# Substitutions in a nanobody against a bacterial DUF2188 protein

Target, a bacterial DUF2188 domain-containing protein: MTDKDRHVVPNPNGGWEVKKPGAGRASAHTDTQAQASARAREITANTGGETVVHGRDGRIRQKDTSPKGHDPNPPRDKR

Starting nanobody, numbered sequentially along the chain: QVQLQESGGGLVQAGGSLRLSCAASGSISSHDLMGWYRQAPGKQRELVAVILDTYTFYADSVKGRFTISRDNAKNTVYLQMDSLRPEDTAVYYCNAQLLSRDLEDYWGQGTQVTVSS

Structure prediction before any mutation:
């Protein structure tokens, strides 16, 4: 379960990272949180895990469950 | 429910060391976020360090001097504070955010750290 998740975290040397819990290496590094979030959601769409977005103060601000596939109908514009 | 209890604060001379502990009662996993924050008089609460699994992140002001660590068997997170400076004087708070429980947010009562010159 957690190996399917991705965290969007601030990089101490600037920018943002997409990290898998427990991994030593980032899955991606980007200039902005929005770019990292988009990359993380691409990954979790494939893994089925959650995208977890941290603020610059280290605290988690958002947790998004990936779409699981096909049990819901295709997304509507309001979702 | 989770309760957090800090210990290890006190008075220390500049250049000295302290180790803070935060014991959690209740169910916390290595996949929940834990951390230390501090607040000096007249200032906003600020990040010190967080830990989630093997991920750690430090405020620039403490990087290289403070080390966060976690003992999951004891449900305890630690902050090793070395090379302490008077500007580290603050109340230090332990925090937990539980990913599995809609980011339920828990804070300890705080422990005073005072660094004399």
């Amino acid at each position: 379960m957690t190996d399917k998740d991705r965290h969007v975290v601030p990089n101490p040397n600037g920018g943002w990272e997409v990290k898998k819990p427990g991994a030593g290496r980032a899955s991606a590094h980007t200039d902005t949180q929005a770019q990292a979030s988009a990359r993380a959601r691409e990954i979790t769409a494939n893994t089925g895990g959650e995208t977890v977005v941290h603020g610059r103060d280290g605290r988690i601000r958002q947790k998004d469950t990936s779409p699981k596939g096909h049990d819901p109908n295709p997304p509507r514009d309001k979702r | 429910q989770v309760q957090l209890q800090e210990s290890g604060g006190g008075l220390v001379q500049a250049g000295g060391s302290l180790r803070l502990s935060c014991a959690a009662s209740g169910s916390i996993s290595s996949h929940d976020l834990m951390g230390w924050y501090r607040q000096a008089p007249g200032k906003q609460r600020e990040l010190v360090a967080v830990i989630l699994d093997t991920y750690t992140f430090y405020a620039d002001s403490v990087k290289g001097r403070f080390t966060i660590s976690r003992d999951n068997a004891k449900n305890t997170v630690y902050l090793q504070m070395d090379s302490l400076r008077p500007e580290d004087t603050a109340v230090y708070y332990c925090n937990a955010q539980l990913l599995s429980r809609d980011l339920e947010d828990y804070w300890g009562q705080g422990t005073q750290v005072t660094v004399s010159s």

Nothing was measured in the lab: the structures were predicted, and each effect was judged by a computed score for the interface.

## Mutant 1

L to N at position 33 in CDR1, with D to Y at position 53 in CDR2, gave a predicted gain and became the best design so far. L33 had rested against target H54, R59 and I60; N33 kept I60 and hydrogen-bonded to the backbone of target G58. D53 had only grazed target P21 and G22, whereas Y53 packed against them, as suits a flat ring on an exposed proline and glycine. Either substitution could have supplied the gain.

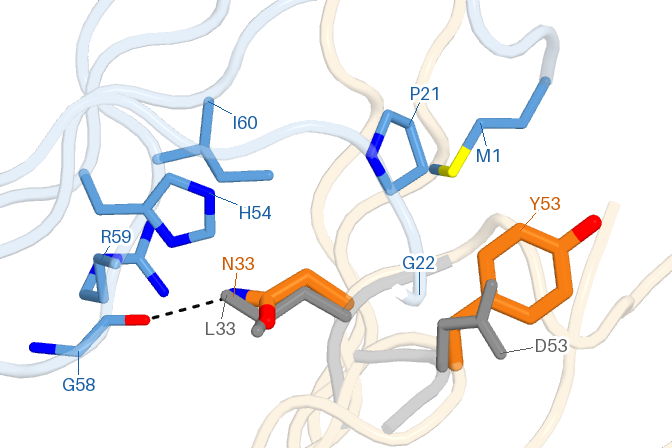
L to N at 33 and D to Y at 53, with old side chains gray, new ones orange, and target residues including P21, G22, G58 and I60 blue. Dashes in these pictures mark polar contacts in a single prediction; a bond that most other predictions lack is treated as absent in the text.

## Mutant 2

R to T at position 101 in CDR3 scored below the best design so far and was dropped. Neither side chain touched the target consistently, so the contacts do not explain the loss.

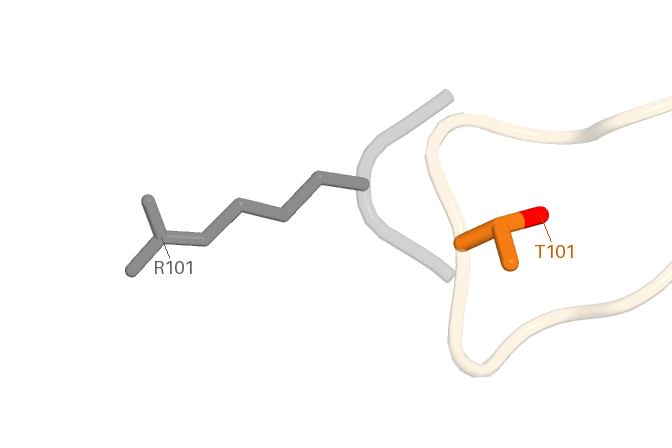
R to T at 101, with the old binder laid onto the new pose and no target residue near enough to draw.

## Mutant 3

Three CDR3 substitutions, L to I at position 98, S to K at 100 and L to F at 103, were superior by the score and were carried forward. Positions 98 and 100 made no stable contact before or after. L103 had touched only target I60, but the broader F103 also reached V52 and K63. Binder D102 gained a salt bridge to target K63 and binder W107 met target R59, while binder N95 lost its hydrogen bond to that arginine. Better hydrophobic coverage by F103 is a plausible cause, though it was not isolated.

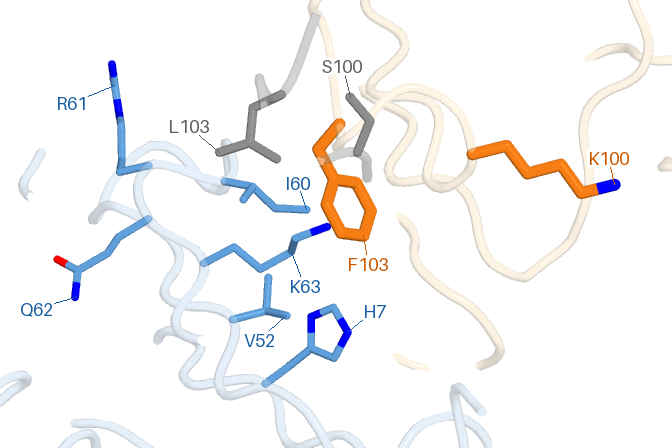
L to F at 103 and S to K at 100, shown with target H7, V52, I60 and K63.

## Mutant 4

Y to R at position 55 in CDR2 and D to L at 105 in CDR3 produced a large predicted loss and were discarded. The mutant could not be placed reliably on the target. Y55 had packed against target V9 and K19 and hydrogen-bonded to the P10 backbone, while D105 had paired with target R59. Arginine may be repelled by K19, and leucine cannot form a salt bridge.

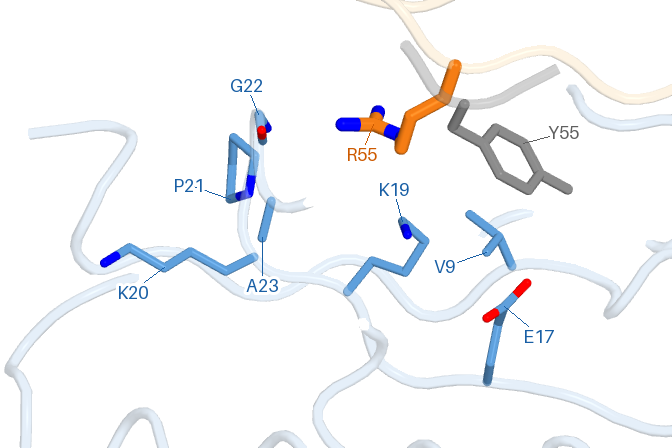
Y to R at 55, laid onto the earlier design's pose near target V9 and K19.

## Mutant 5

With N to D at position 33 and F to W at 57 in CDR2, the design scored far below the best so far and was set aside. No dependable pose emerged. N33 had bonded to the target's G58 backbone, and aspartate would fail there if the bond needed the amide as donor. Tryptophan might also be too bulky where F57 had lain along target P10, N11 and P12.

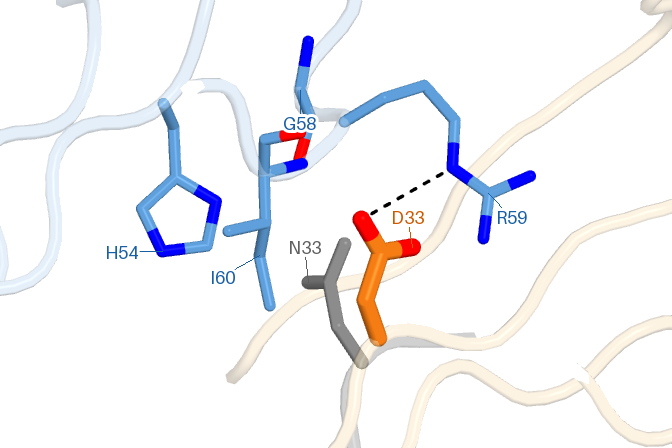
N to D at 33, shown with target H54, G58, R59 and I60.

## Mutant 6

F to G at position 103 was far inferior by the score and was not kept. The ring had covered target V52, I60 and K63, whereas glycine scarcely reached I60. Binder L99 picked up target V52 and a backbone hydrogen bond to target K63, evidently without compensating. This single substitution argues that F103 mattered, probably by burying hydrophobic surface, though glycine may also have loosened the loop.

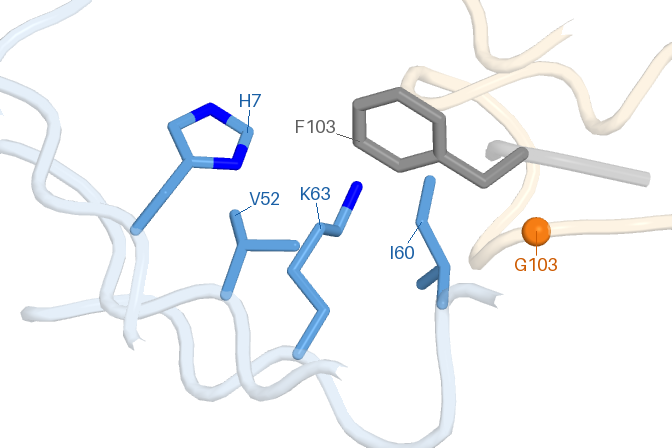
F to G at 103, shown with target H7, V52, I60 and K63.

## Mutant 7

Y to D at position 53 and F to R at 57 brought a large predicted loss, leaving the best design unchanged. D53 lost the tyrosine's packing on target P21 and G22. R57 kept target P10 but gave up N11 and P12, instead hydrogen-bonding to the target backbone at G55 and R56. The salt bridge from binder D102 to target K63 also disappeared. The new polar contacts seemed a poor exchange for rings lying on prolines.

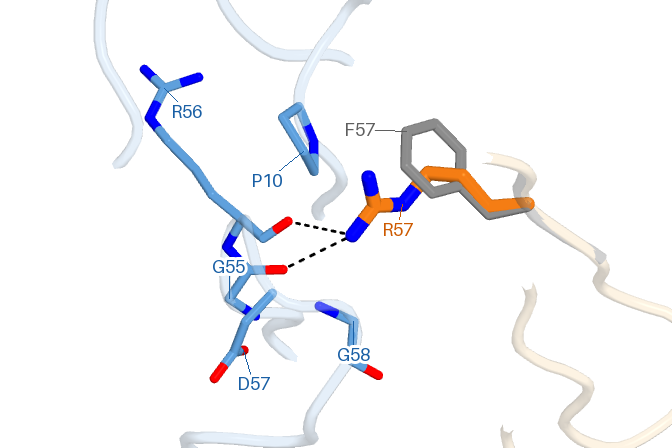
F to R at 57, with the old binder laid onto the new pose, near target P10, G55 and R56.

## Mutant 8

H to L at position 31 in CDR1 scored level with the best design so far and was not adopted. H31 had packed against and hydrogen-bonded to target T2; L31 leaned on target P21 instead. Either the contacts were of similar worth or neither contributed much.

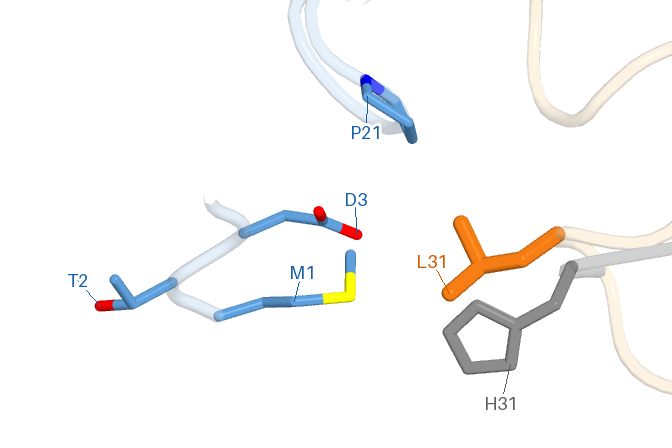
L in place of H at 31, shown with target T2 and P21.

## Mutant 9

L to W at position 52 in CDR2 scored above the best design so far and replaced it. Leucine had touched only target H7, while the indole extended across H7, P21 and H54. Binder F103 also traded its contact with target K63 for H7. The gain belonged to this substitution alone, probably because a broad aromatic face could span histidine and proline rings that leucine could not reach together.

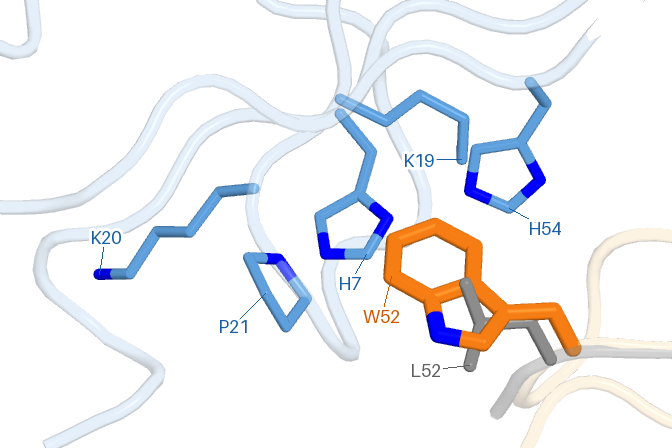
L to W at 52, shown with target H7, P21 and H54.

## Mutant 10

V to S at position 50 in CDR2, W to L at 52 and F to W at 57 scored far lower and were rejected. The pose shifted. S50 hydrogen-bonded to the backbone of target G58, where valine had packed. L52 touched target H7 and I60 but lost P21 and H54, and W57 left target P10 through P12 for R56 through G58. Undoing the favorable tryptophan at 52 probably explained part of the loss.

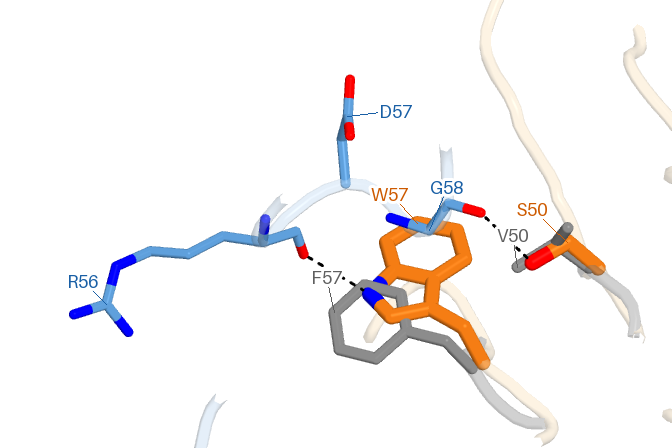
F to W at 57 and V to S at 50, with the old binder laid onto the new pose, near target R56, D57 and G58.

## Mutant 11

Q to W at position 97 in CDR3, with D to G at 105, caused a large predicted loss and went no further. The predicted placement was unreliable. Q97 had packed against target R59 and I60 and hydrogen-bonded to the I60 backbone, a fit that the rigid indole might not reproduce. Glycine also removed the acid that had paired with target R59.

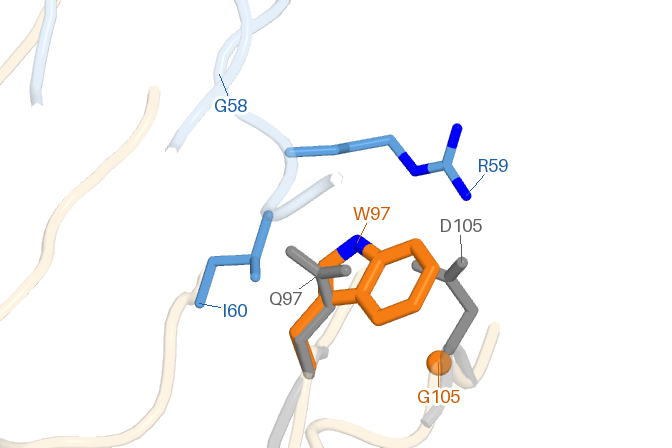
Q to W at 97 and D to G at 105, laid onto the earlier design's pose near target R59 and I60.

## Mutant 12

Y to L at position 53 and N to R at 95 in CDR3 were inferior by the score and were not retained. L53 kept target P21 but lost G22. N95 had only brushed target R59, whereas R95 pressed against it, bringing like charges together, and binder Y37 lost its packing there. Repulsion, the missing ring or both could account for the result.

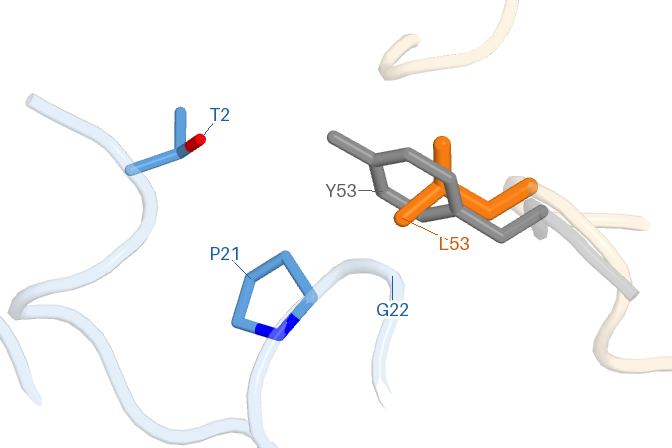
Y to L at 53, shown with target T2, P21 and G22.

## Mutant 13

W to T at position 52, Y to S at 53 and F to V at 103 scored far below the best design so far, which stood. No trustworthy pose was found. These rings had together covered target H7, P21, G22, V52, H54 and I60, and the short replacements presumably could not fill that space.

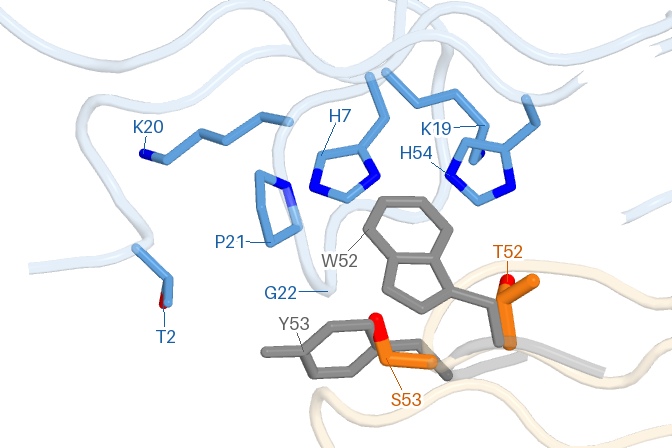
W to T at 52 and Y to S at 53, laid onto the earlier design's pose near target H7, P21, G22 and H54.

## Mutant 14

Y to A at position 55, F to L at 57 and F to L at 103 were far inferior by the score and were discarded. In a shifted pose, A55 touched target G22 instead of V9, P10 and K19. L57 retained only target P10, and L103 only target I60. Binder W52 also slipped off target P21. Hydrophobicity alone seemed insufficient without the rings' breadth, although their separate contributions were unresolved.

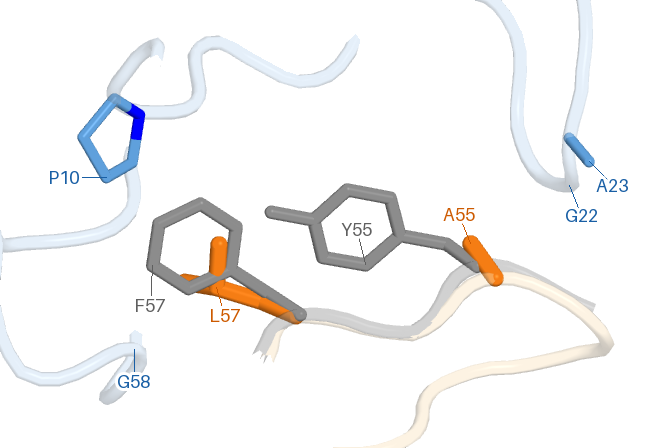
F to L at 57 and Y to A at 55, with the old binder laid onto the new pose, near target P10 and G22.

## Mutant 15

V to T at position 50, Q to I at 97 and F to L at 103 gave a large predicted loss and were dropped. T50 exchanged packing on target G58 for a hydrogen bond to the target's D57 backbone, while binder Y37 lost its own bond to that backbone. I97 still touched target R59 and I60 but lacked glutamine's hydrogen bond. L103 kept target I60 and reached Q62 and K63, leaving H7 and V52. The lost bonds and displaced packing may each have contributed.

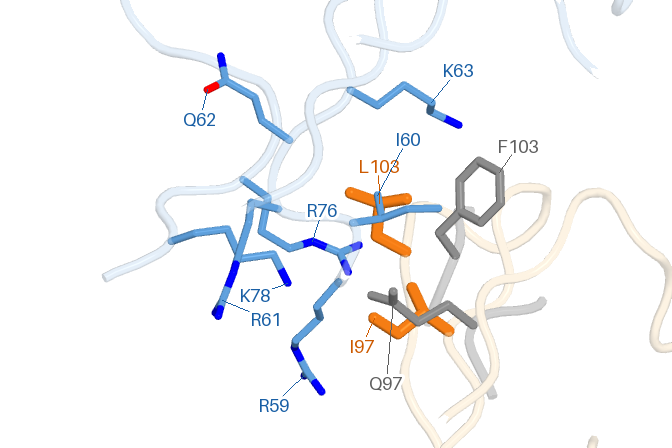
F to L at 103 and Q to I at 97, shown with target R59, I60, Q62 and K63.

## Mutant 16

For V to S at position 50, W to S at 52 and N to Q at 95, the score fell far below the best design so far, and none was kept. The complex could not be modelled with confidence. V50 had packed on target G58, and N95 had hardly touched target R59. Losing the indole across target H7, P21 and H54 was the likeliest cause, though not separable from the others.

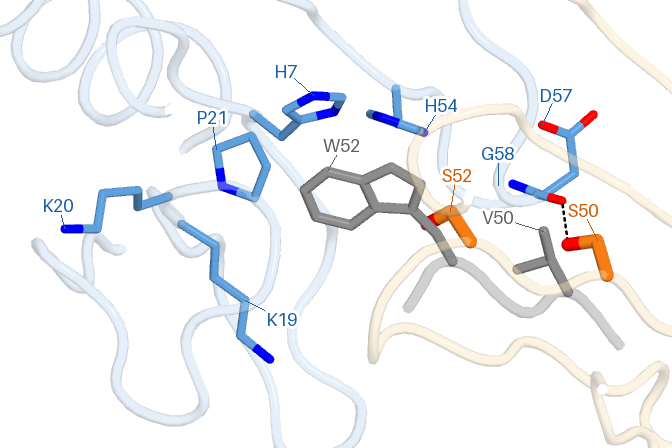
W to S at 52 and V to S at 50, shown with target H7, P21, H54 and G58.

## Mutant 17

W to G at position 52 and F to L at 103 were far inferior by the score and were set aside. There was no convincing pose to inspect. Both rings had touched target H7, so removing one and shrinking the other probably uncovered that part of the site.

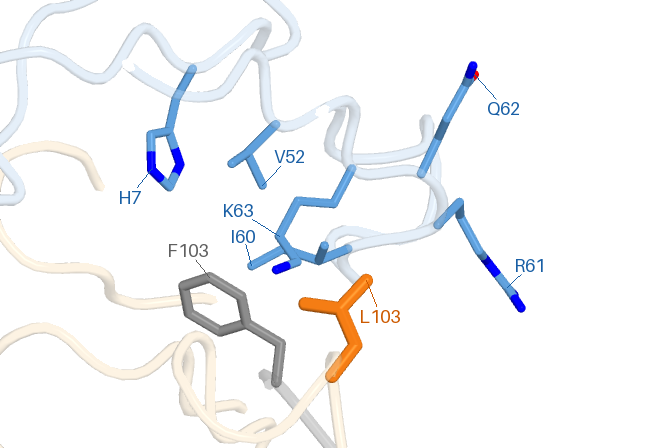
F to L at 103, laid onto the earlier design's pose near target H7, V52 and I60.

## Mutant 18

W to Q at position 52 and Y to L at 53 led to a large predicted loss and were rejected. The binder shifted: Q52 moved to target I60 and L53 to target T2, both leaving P21. Binder Y55 lost target K19 and its bond to the P10 backbone. The adjacent rings may therefore have helped position the rest of CDR2.

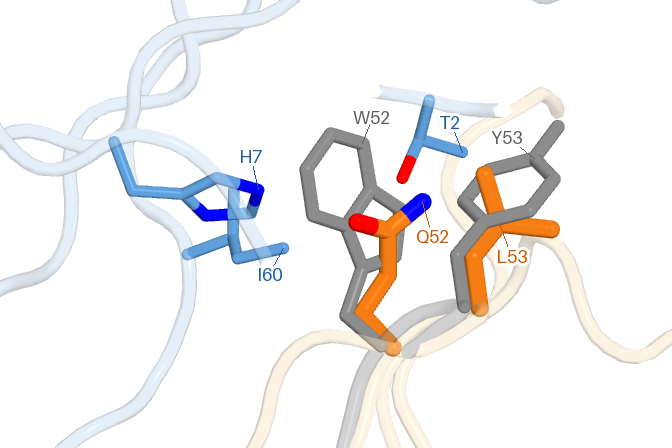
W to Q at 52 and Y to L at 53, with the old binder laid onto the new pose, near target T2, H7 and I60.

## The best design and the target's preferences

Mutant 9 was best overall, scoring far above the start with a confidently predicted interface. It carried N33, W52, Y53, I98, K100 and F103.

Final sequence: QVQLQESGGGLVQAGGSLRLSCAASGSISSHDNMGWYRQAPGKQRELVAVIWYTYTFYADSVKGRFTISRDNAKNTVYLQMDSLRPEDTAVYYCNAQILKRDFEDYWGQGTQVTVSS

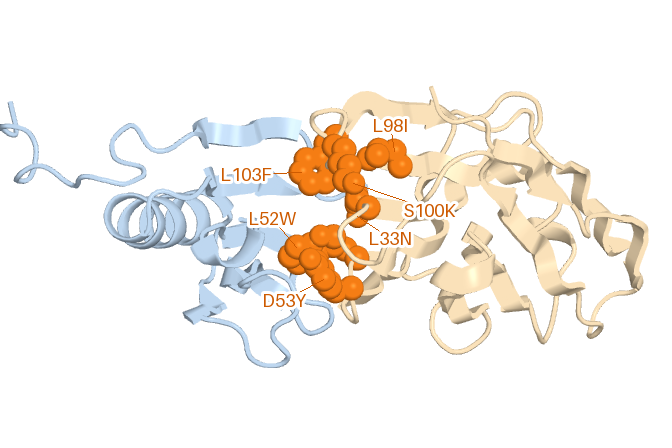
The final complex, with the target pale blue, the binder pale orange and side chains that differ from the start as orange spheres.

The predictions favored broad aromatic side chains on the binder. The clearest cases, each tested singly, were W52 across target H7, P21 and H54, and F103 over target H7, V52 and I60. Combined substitutions also supported Y53 on target P21 and G22, Y55 on target V9 and K19, and F57 along target P10 through P12.

Around target D57 through I60, the favored design offered backbone hydrogen bonds from binder N33, Y37 and Q97, with a small hydrophobic V50 against target G58. Binder acids D102 and D105 met target K63 and R59, respectively. These roles were inferred without single substitutions to confirm them.

The predictions disfavored shrinking the aromatic rings, placing positive charge near target R59 or K19, and trading packing for new hydrogen bonds, mostly on the evidence of combined changes. Larger was not always better, since both mutants with tryptophan at 57 scored far lower. Binder position 31 tolerated leucine, whereas R101 scored above threonine despite making no stable contact.